# Antibody swaps against a Bacteroidota helix-turn-helix domain-containing protein

Target sequence: MNDHLVEKFEKVLEFYFNDDEELQKGLPTVQNLADQLHISASYLSDMLRSLTGLNTQQHIHNRFIETAKGILSTTDLSVSEIAYHMGFDYPQSFTRLFKSKTNQTPLEFRHSFN

Starting antibody Fv, numbered sequentially along each chain: VH: QVQLQQSGAELVRPGTSVKISCKASGYTPLIYLWGWVKQRPGHGLEWIGDILPDVDDSNYNEKFKGKATLTADTSSSTAYMQLSSLTSEDSAVYFCATFQYKTQYWGQGTTLTVSS VL: DIQMTQSSSSFSVSLGDRTTITCKASEDINNLLAWFQQKPGNAPRLLISGFTRQATGVPSRFSGSGSGKDYTLSITSLQTEDVATYYCQQSDDDLPTFGGGTKLEIK

The two are predicted to dock like this:
């Protein structure tokens, strides 16, 4: 059973989102994660879909949202500052992705938390 | 490097439809916001709408609902905008753009002329 | 819709001078303000986002400032390649809106 590979994938993904220098380079690509794990991108996505029900891109987006929510709830950084911290040069790209995945703007989420 | 190439200029009659394409070379479609902008002489810039093809989500300026339809084909790295029921008010230059993490790319613009 | 107003439609500036372009929003836009440059026959180019952050590859002579509803683009040491129309844009809500543009010319 390759539960070990899923755990290793989750640790690699978590590293990209918890290291400030890496996060400012933008979201990891499927190829970046596959290379780190020494497997093909298609095999990684097929394995993740089989074991978790989500492909690699969906895992990346879920981690993005969790990271963004963490910053929104624990800091007073503006939406643009959060977007830049997460590697976006144009904050609307961040805001649109966040709203697409959560059905709330970043500010709506922050206000609902407080 | 990414380049956006838009389809060529169009001269069309009122009441018809047109579909403008925007093809990216070197594009990776993990996270892209594809925006579409209208520019009429003397009227500046107007945001028509945008699409996030990776999550299949689009958003429209209310003025352009029913007028514009945005789609994207991730396998060909091409975004499309269809404009329907054309009138002279639709004569403009139309731009597509992508805003990635650290970069922006714009198409060269497509001039649409709707003859009255 | 949030309206963006650029009160000057055009003005002339001498090479090497400092100039400012202003933009006023109809409501507080939480500093989600961008500046675009457009030269004749070309697409717009993002210069400033988040009201102060220069986009990649933008010369340091471009800077932004402001708060609330009032924002300013500053160009120090004006150069010939800076002749363009400048647009502000808000992106505080789902519908980005642009100012009417300010055309910058050389005296």
């Amino acid at each position: 059973m390759n539960d070990h590979l899923v755990e290793k994938f989750e640790k690699v993904l978590e590293f990209y989102f918890n290291d400030d220098e890496e996060l400012q380079k933008g979201l990891p690509t499927v190829q970046n994660l596959a290379d780190q794990l020494h497997i093909s991108a298609s095999y990684l996505s097929d394995m993740l879909r089989s074991l978790t029900g989500l492909n690699t891109q969906q895992h990346i987006h879920n981690r993005f949202i969790e990271t963004a929510k963490g910053i929104l709830s624990t800091t007073d950084l503006s939406v643009s500052e959060i977007a830049y911290h997460m590697g976006f040069d144009y904050p609307q790209s961040f805001t649109r992705l966040f709203k697409s995945k959560t059905n709330q703007t970043p500010l709506e989420f922050r206000h609902s938390f407080n | 490097q990414v380049q956006l190439q838009q389809s060529g200029a169009e001269l069309v009659r009122p009441g018809t439809s047109v579909k403008i394409s925007c093809k990216a070379s070197g594009y990776t479609p993990l996270i892209y916001l594809w925006g579409w902008v209208k520019q009429r002489p003397g009227h500046g810039l107007e945001w028509i709408g945008d699409i996030l093809p990776d999550v299949d989500d689009s958003n429209y300026n209310e003025k352009f609902k029913g007028k514009a339809t945005l789609t994207a084909d991730t396998s060909s790295s091409t975004a499309y905008m269809q404009l329907s029921s054309l009138t002279s008010e639709d004569s403009a230059v139309y731009f597509c753009a992508t805003f990635q993490y650290k970069t922006q790319y714009w198409g060269q613009g497509t001039t649409l002329t709707v003859s009255s | 819709d949030i309206q963006m107003t650029q009160s000057s439609s055009s003005f002339s500036v001498s090479l090497g001078d400092r100039t400012t372009i202003t933009c006023k929003a109809s409501e507080d836009i939480n500093n989600l303000l961008a500046w675009f440059q457009q030269k004749p026959g070309n697409a717009p180019r993002l210069l400033i986002s988040g009201f102060t952050r220069q986009a990649t590859g933008v010369p340091s002579r471009f800077s932004g400032s402001g708060s609330g509803k009032d924002y300013t683009l500053s160009i120090t040491s004006l150069q010939t390649e800076d002749v363009a129309t400048y647009y502000c844009q808000q992106s505080d809500d789902d519908l980005p809106t642009f100012g009417g543009g300010t055309k910058l010319e050389i005296k």

All structures here are computed, and every verdict on binding is a prediction drawn from a modelled interface, not a measurement.

## The heavy-chain loops and light-chain CDR-L3

The first candidate, heavy-chain F99G with light-chain D92W/P96T, ranks worse than the starting design, which remains the incumbent. Heavy-chain Phe99 packs on target Tyr90, and light-chain Pro96 on target Gln92. Glycine leaves no side chain to cover the tyrosine, a plausible cost, but the model cannot place this variant reliably enough to show new contacts.

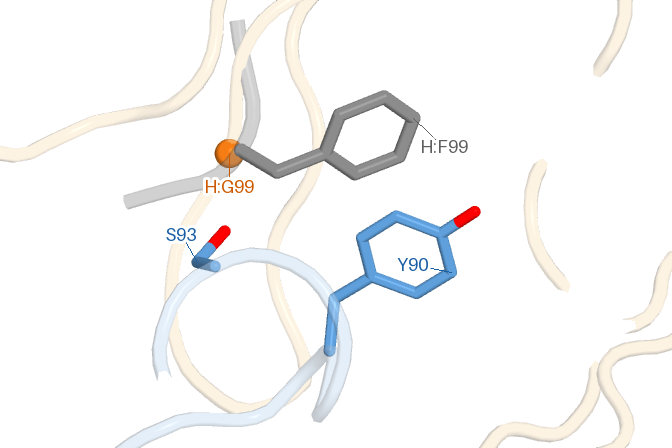
Heavy-chain F99G laid onto the earlier pose near target Tyr90 and Ser93, with old side chains gray, new ones orange and target residues blue. Each close-up shows one of several predicted models, with close polar atoms joined by dashes; the text counts only contacts that most of the models share.

Heavy-chain L30I/I51K/D54L comes out far behind in the prediction. Leu30 and Ile51 only graze the target, whereas Asp54 packs on target Gln57 and hydrogen-bonds to His61. A leucine side chain cannot make that bond, and lysine puts a charge where a hydrophobic residue stood. With the pose uncertain, either could be responsible.

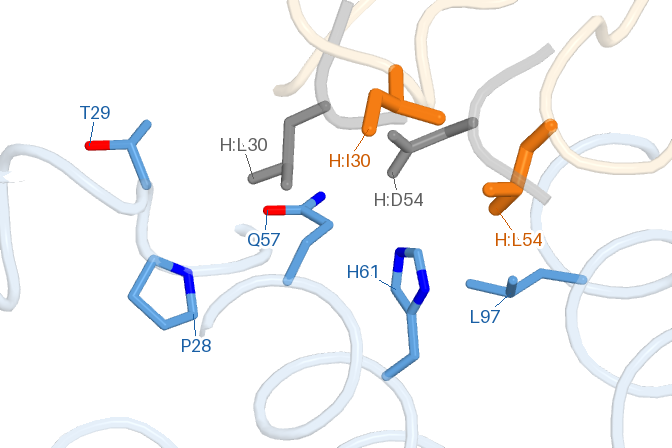
Heavy-chain D54L and L30I with target Thr29, Gln57 and His61.

Heavy-chain L33I/D54E/F99L ranks about level with the incumbent and is not kept. Ile33 retains the packing on target Arg96 and adds Ser93. Glu54 still hydrogen-bonds to target His61, while Leu99 covers Tyr90 and reaches Gln92 but lacks the earlier backbone bond to Ser93. Each swap conserves acidic or hydrophobic character, which may explain the tolerance.

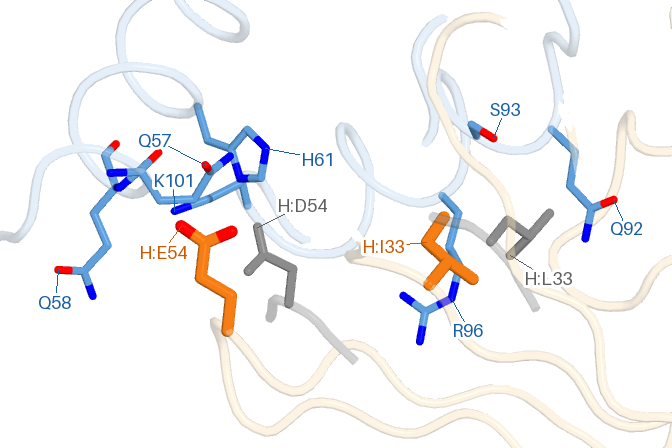
Heavy-chain D54E and L33I with target Gln58, His61, Ser93 and Arg96.

Heavy-chain L30K with light-chain T56S/D94V/P96Y is less likely to bind, by the model, and yields no dependable pose. In the incumbent, light-chain Asp94 forms a salt bridge with target Lys99, which valine cannot do. Serine could preserve the hydrogen bond from light-chain Thr56 to target Asp89, but tyrosine is much bulkier than the proline beside target Gln92.

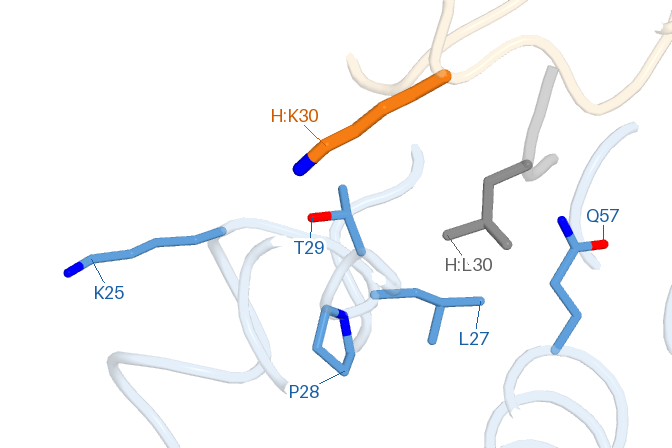
Heavy-chain L30K laid onto the earlier pose near target Thr29 and Gln57.

## Around target Arg96 and the Gly26 and Phe88 loops

Combining heavy-chain D50A/I51T/Y101L with light-chain R53H gives a candidate that ranks worse. Alanine cannot replace the salt bridge from heavy-chain Asp50 to target Arg96. Heavy-chain Tyr101 lies across target Gly26, Leu27, Gly87 and Phe88, and light-chain Arg53 rests on target Tyr84. Both become smaller, though the docking is too uncertain to show what survives.

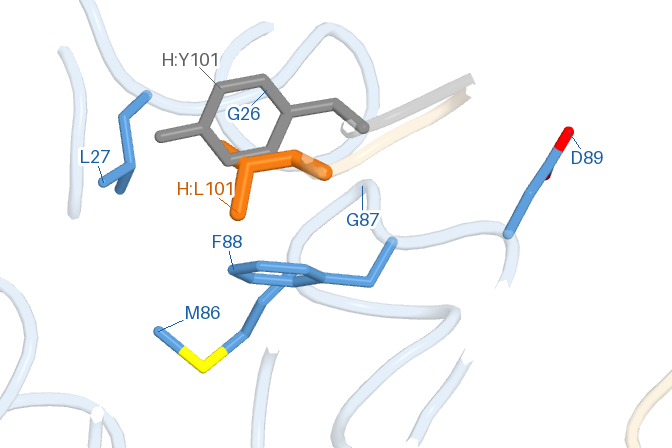
Heavy-chain Y101L laid onto the earlier pose near target Gly26, Leu27, Gly87 and Phe88.

Heavy-chain D50E/Y101L with light-chain T56F falls far behind in the prediction, again without a trustworthy pose. Glutamate keeps the charge facing target Arg96 but changes its reach, and phenylalanine lacks the hydroxyl for bonding to target Asp89. Leu101 recurs from the previous candidate, making it a suspect, although it is never tested alone.

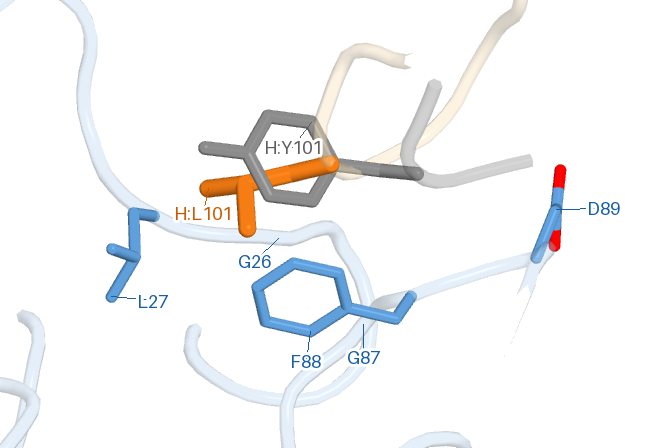
Heavy-chain Y101L with target Gly26, Leu27, Gly87 and Phe88.

With heavy-chain D54N/F99Y and light-chain D94N, the design ranks far worse. The asparagines remove negative charge beside target His61 and Lys99, ruling out the salt bridge to the lysine. Tyr99 adds a hydroxyl to the ring that packs on target Tyr90, perhaps without room for it. No firm pose emerges to distinguish these explanations.

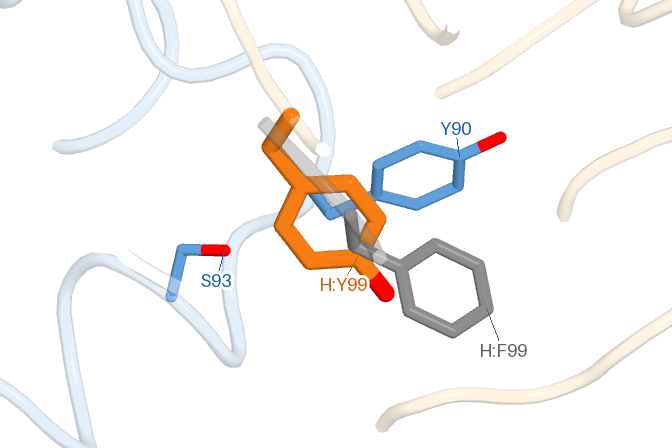
Heavy-chain F99Y with target Tyr90 and Ser93.

Heavy-chain I31F/Y101P/K102Q/Q104M comes out ahead in the prediction and becomes the incumbent. Positions 31 and 104 previously have no steady contact. Now Phe31 packs on target Leu27, Gln57 and His61, and Met104 on target Tyr90.

Pro101 covers less of the target than tyrosine, staying on Gly26, but gains a backbone-to-backbone hydrogen bond with Asp89. Gln102 keeps the contacts with target Gln24 and Lys25 and adds a bond to the Gly87 backbone. Proline may hold CDR-H3 in a shape suited to these bonds, and glutamine removes a positive charge beside a lysine. The gain belongs to the whole set.

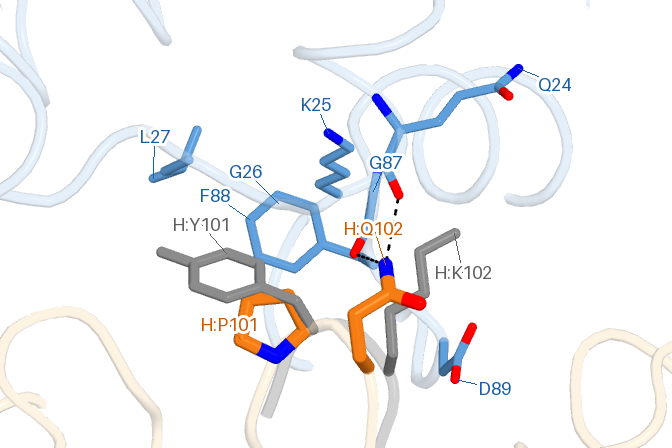
Heavy-chain Y101P and K102Q with target Gln24, Lys25, Gly26, Gly87 and Asp89.

## The light chain along target Tyr84, Asp89 and Gln92

Light-chain N31F/R53H/P96F ranks worse than this incumbent. Here light-chain Arg53 both packs on target Tyr84 and forms a salt bridge with Asp89. Histidine keeps the packing but offers only a hydrogen bond, probably a poorer match for the acid. Phe31 finds no lasting partner. Phe96 adds contact with target Tyr90, while heavy-chain Asp50 stops packing on target Arg96.

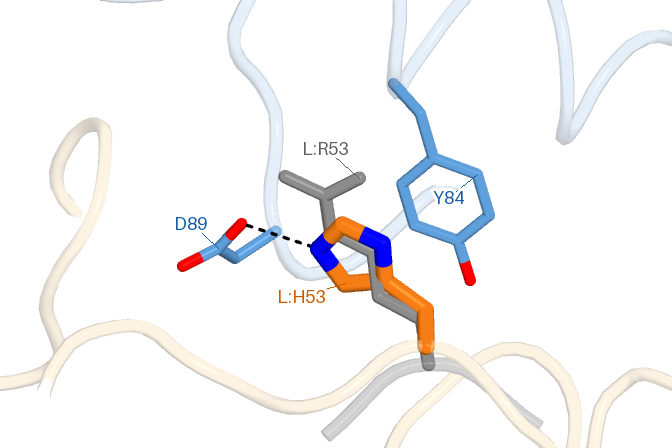
Light-chain R53H with target Tyr84 and Asp89.

The model rates heavy-chain D54S/N59Y with light-chain R53F less likely to bind and leaves its placement unresolved. Phenylalanine could lie against target Tyr84 but cannot pair with Asp89. On the heavy chain, serine shortens the side chain touching target Gln57 and His61, and tyrosine adds bulk where Asn59 only brushes target Arg96.

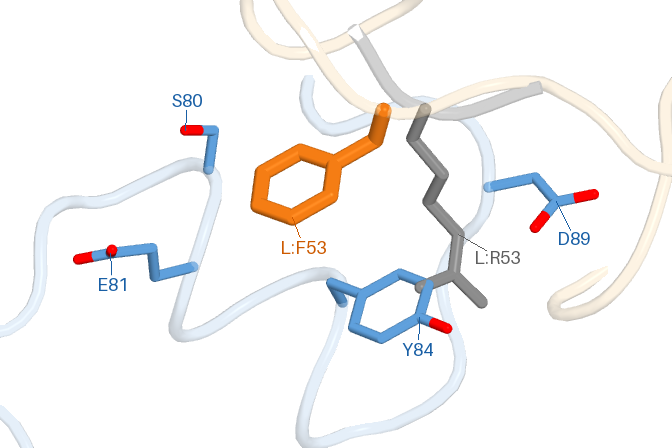
Light-chain R53F with target Ser80, Glu81, Tyr84 and Asp89.

Heavy-chain Y27R/S58D with light-chain S91L comes out behind in the prediction. Heavy-chain Tyr27 packs on target Thr29, and heavy-chain Ser58 sits at the fringe of target Arg96. Light-chain Ser91 lies against target Gln92, where the larger, nonpolar leucine might crowd the interface. That is conjecture, since the variant has no convincing pose.

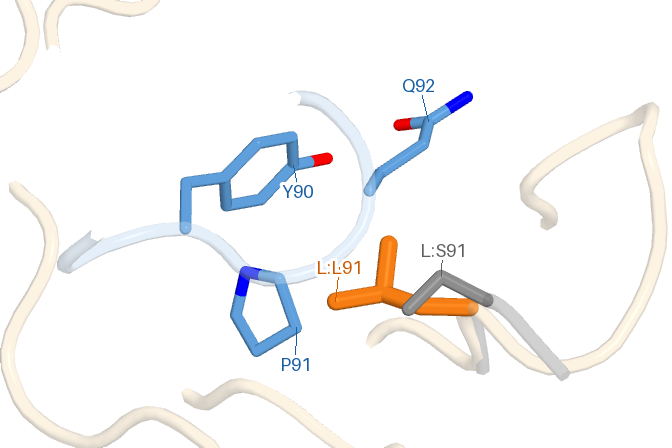
Light-chain S91L with target Tyr90, Pro91 and Gln92.

## CDR-H2, CDR-H3 and the target's Tyr90 to Lys99 stretch

Heavy-chain L52A/F99I/Q100D ranks far better and takes over as incumbent. Ala52 still packs on target Arg96, and Ile99 stays on Tyr90 while giving up the backbone bond to Ser93. Asp100 makes only glancing contact with target Tyr90 and Ser93, where glutamine has no steady contact.

The larger change is a shift in pose. Heavy-chain Asp50 gains a hydrogen bond to target Gln92, and heavy-chain Val55 meets target Lys99. Heavy-chain Phe31 trades target Gln57 and His61 for Leu97, and heavy-chain Tyr27 leaves target Thr29. Smaller side chains at 52 and 99 may let the antibody settle against the helix carrying Arg96, though no swap is isolated.

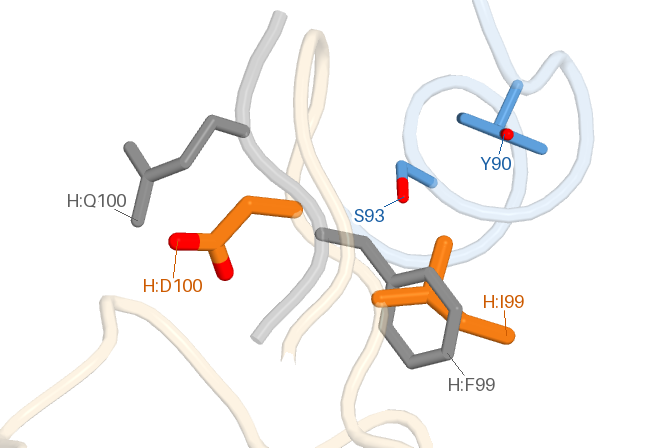
Heavy-chain F99I and Q100D with target Tyr90 and Ser93.

Heavy-chain S58A/N59A/P101H with light-chain S49I is far less likely to bind, by the model. The alanines remain marginal to target Arg96. His101 keeps proline's contacts with target Phe88 and Asp89, adding Gly26 and a bond to the Leu27 backbone. However, light-chain Ile49, though it reaches target Tyr90, loses serine's hydrogen bond to Asp89. The heavy-chain Asp50 bond to target Gln92 and light-chain Leu32 packing on target Ser80 also disappear. Poorer polar pairing or a looser CDR-H3 may outweigh the additions.

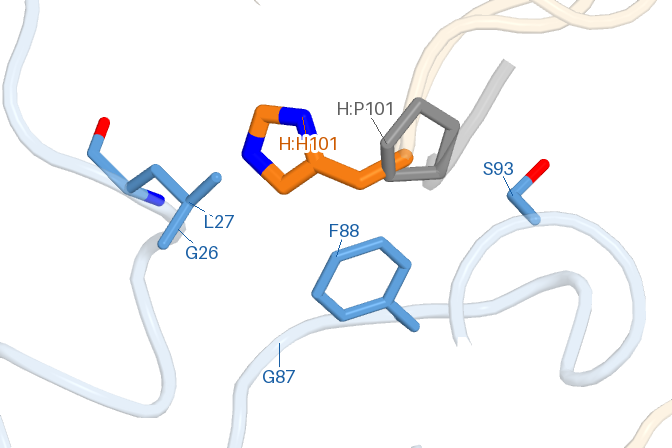
Heavy-chain P101H with target Gly26, Leu27, Gly87, Phe88 and Ser93.

Heavy-chain L33I/D50N/D56S comes out ahead in the prediction and is carried forward. Ile33 extends leucine's packing on target Gln92 and Ser93 to Arg96. Asn50 gives up both the bond to target Gln92 and the salt bridge to Arg96, and position 56 stays out of steady contact.

Heavy-chain Asp54 now pairs with target Arg96, while heavy-chain Asp57 releases it. Heavy-chain Val55 gains a backbone hydrogen bond to target Lys99, and heavy-chain Pro101 reaches target Ser93. Thinning a cluster of acids may reduce repulsion while leaving the arginine a partner. L33I also appeared in the level-ranking candidate, so it cannot simply take the credit.

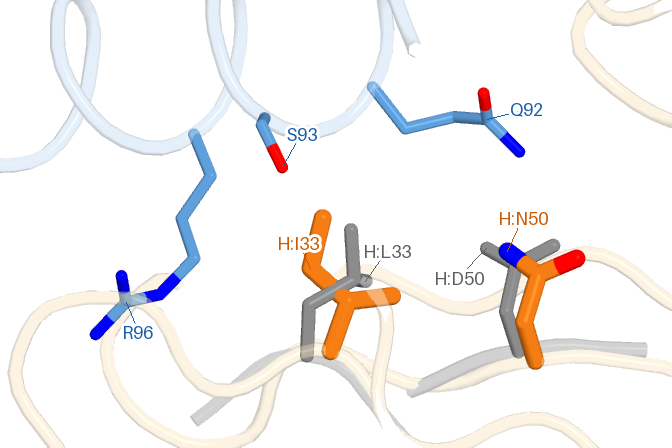
Heavy-chain L33I and D50N with target Gln92, Ser93 and Arg96.

## CDR-L1 and CDR-L2 against target Ser80 to Tyr84

Light-chain N30D/F51L/D94N/P96E ranks far worse, and the pose moves. Asn30 packs on target Glu81, but Asp30 leaves it and only skims Leu107, possibly because the acids repel. Leu51 loses phenylalanine's packing on target Tyr84. Position 94 moves its backbone bond from target Gln92 to Arg96 and touches Lys99, while Glu96 makes little contact. Heavy-chain Ala52 and Asp54 lose their packing and salt bridge with target Arg96, and new light-chain packing on target Tyr90 apparently does not compensate.

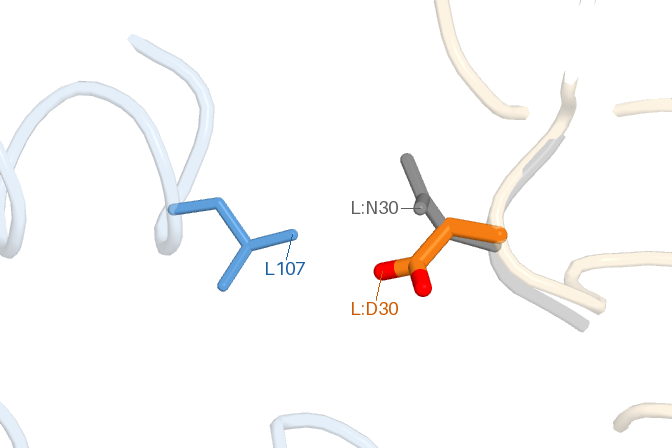
Light-chain N30D near target Leu107, with the old binder laid onto the new pose.

Heavy-chain Y32W/I33D with light-chain L32R/G50Y lands far behind in the prediction, with no reliable placement. Charges replace two well-packed hydrophobic residues: heavy-chain Ile33 on target Gln92, Ser93 and Arg96, and light-chain Leu32 on target Ser80, Tyr84, Asp89 and Pro91. Burying those charges could be costly even with opposite charges nearby. The new aromatic rings add bulk beside target Arg96 and Tyr84.

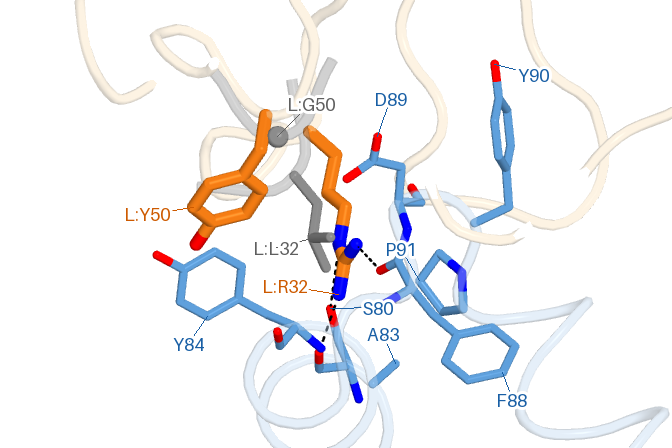
Light-chain L32R and G50Y with target Ser80, Tyr84, Asp89 and Pro91.

## The interface as a whole

The best design carries heavy-chain I31F/L33I/D50N/L52A/D56S/F99I/Q100D/Y101P/K102Q/Q104M and the original light chain. It ranks far better than the start, and its predicted interface is confident.

Final sequence: VH: QVQLQQSGAELVRPGTSVKISCKASGYTPLFYIWGWVKQRPGHGLEWIGNIAPDVSDSNYNEKFKGKATLTADTSSSTAYMQLSSLTSEDSAVYFCATIDPQTMYWGQGTTLTVSS VL: DIQMTQSSSSFSVSLGDRTTITCKASEDINNLLAWFQQKPGNAPRLLISGFTRQATGVPSRFSGSGSGKDYTLSITSLQTEDVATYYCQQSDDDLPTFGGGTKLEIK

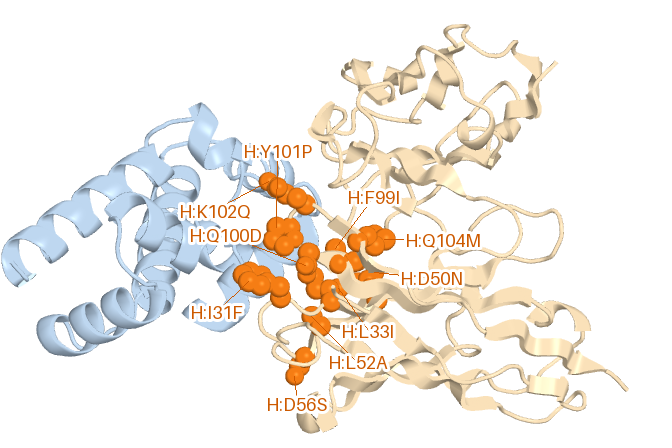
The whole final complex, with the target pale blue, the binder pale orange and side chains that differ from the start as orange spheres.

The predictions favor hydrophobic cover for target Tyr90, supplied by heavy-chain Ile99 and Met104, with light-chain Gln89 hydrogen-bonding to it. In CDR-H3, Pro101 and Gln102 suit the target's exposed backbone, bonding to Asp89 and Tyr90 and to Lys25 and Gly87, respectively.

On the target's Gln92 to Ser100 stretch, the model prefers compact nonpolar side chains at heavy-chain 33, 52 and 55, together with well-placed acids. Heavy-chain Asp54 pairs with target Arg96 and heavy-chain Asp57 with target Lys99, while heavy-chain 50 can be neutral.

On the light chain, the favored arrangement packs Leu32 and Phe51 against target Tyr84 and gives target Asp89 a positive partner in Arg53 and hydrogen bonds from Ser49 and Ser91.

Because swaps always come in groups, the cautions are inferences. The predictions argue against removing the acid at heavy-chain 54, placing glycine or tyrosine at heavy-chain 99, or replacing light-chain Arg53, Asp94 or Pro96. They also disfavor charges at heavy-chain 33 and light-chain 32, and an acid facing target Glu81.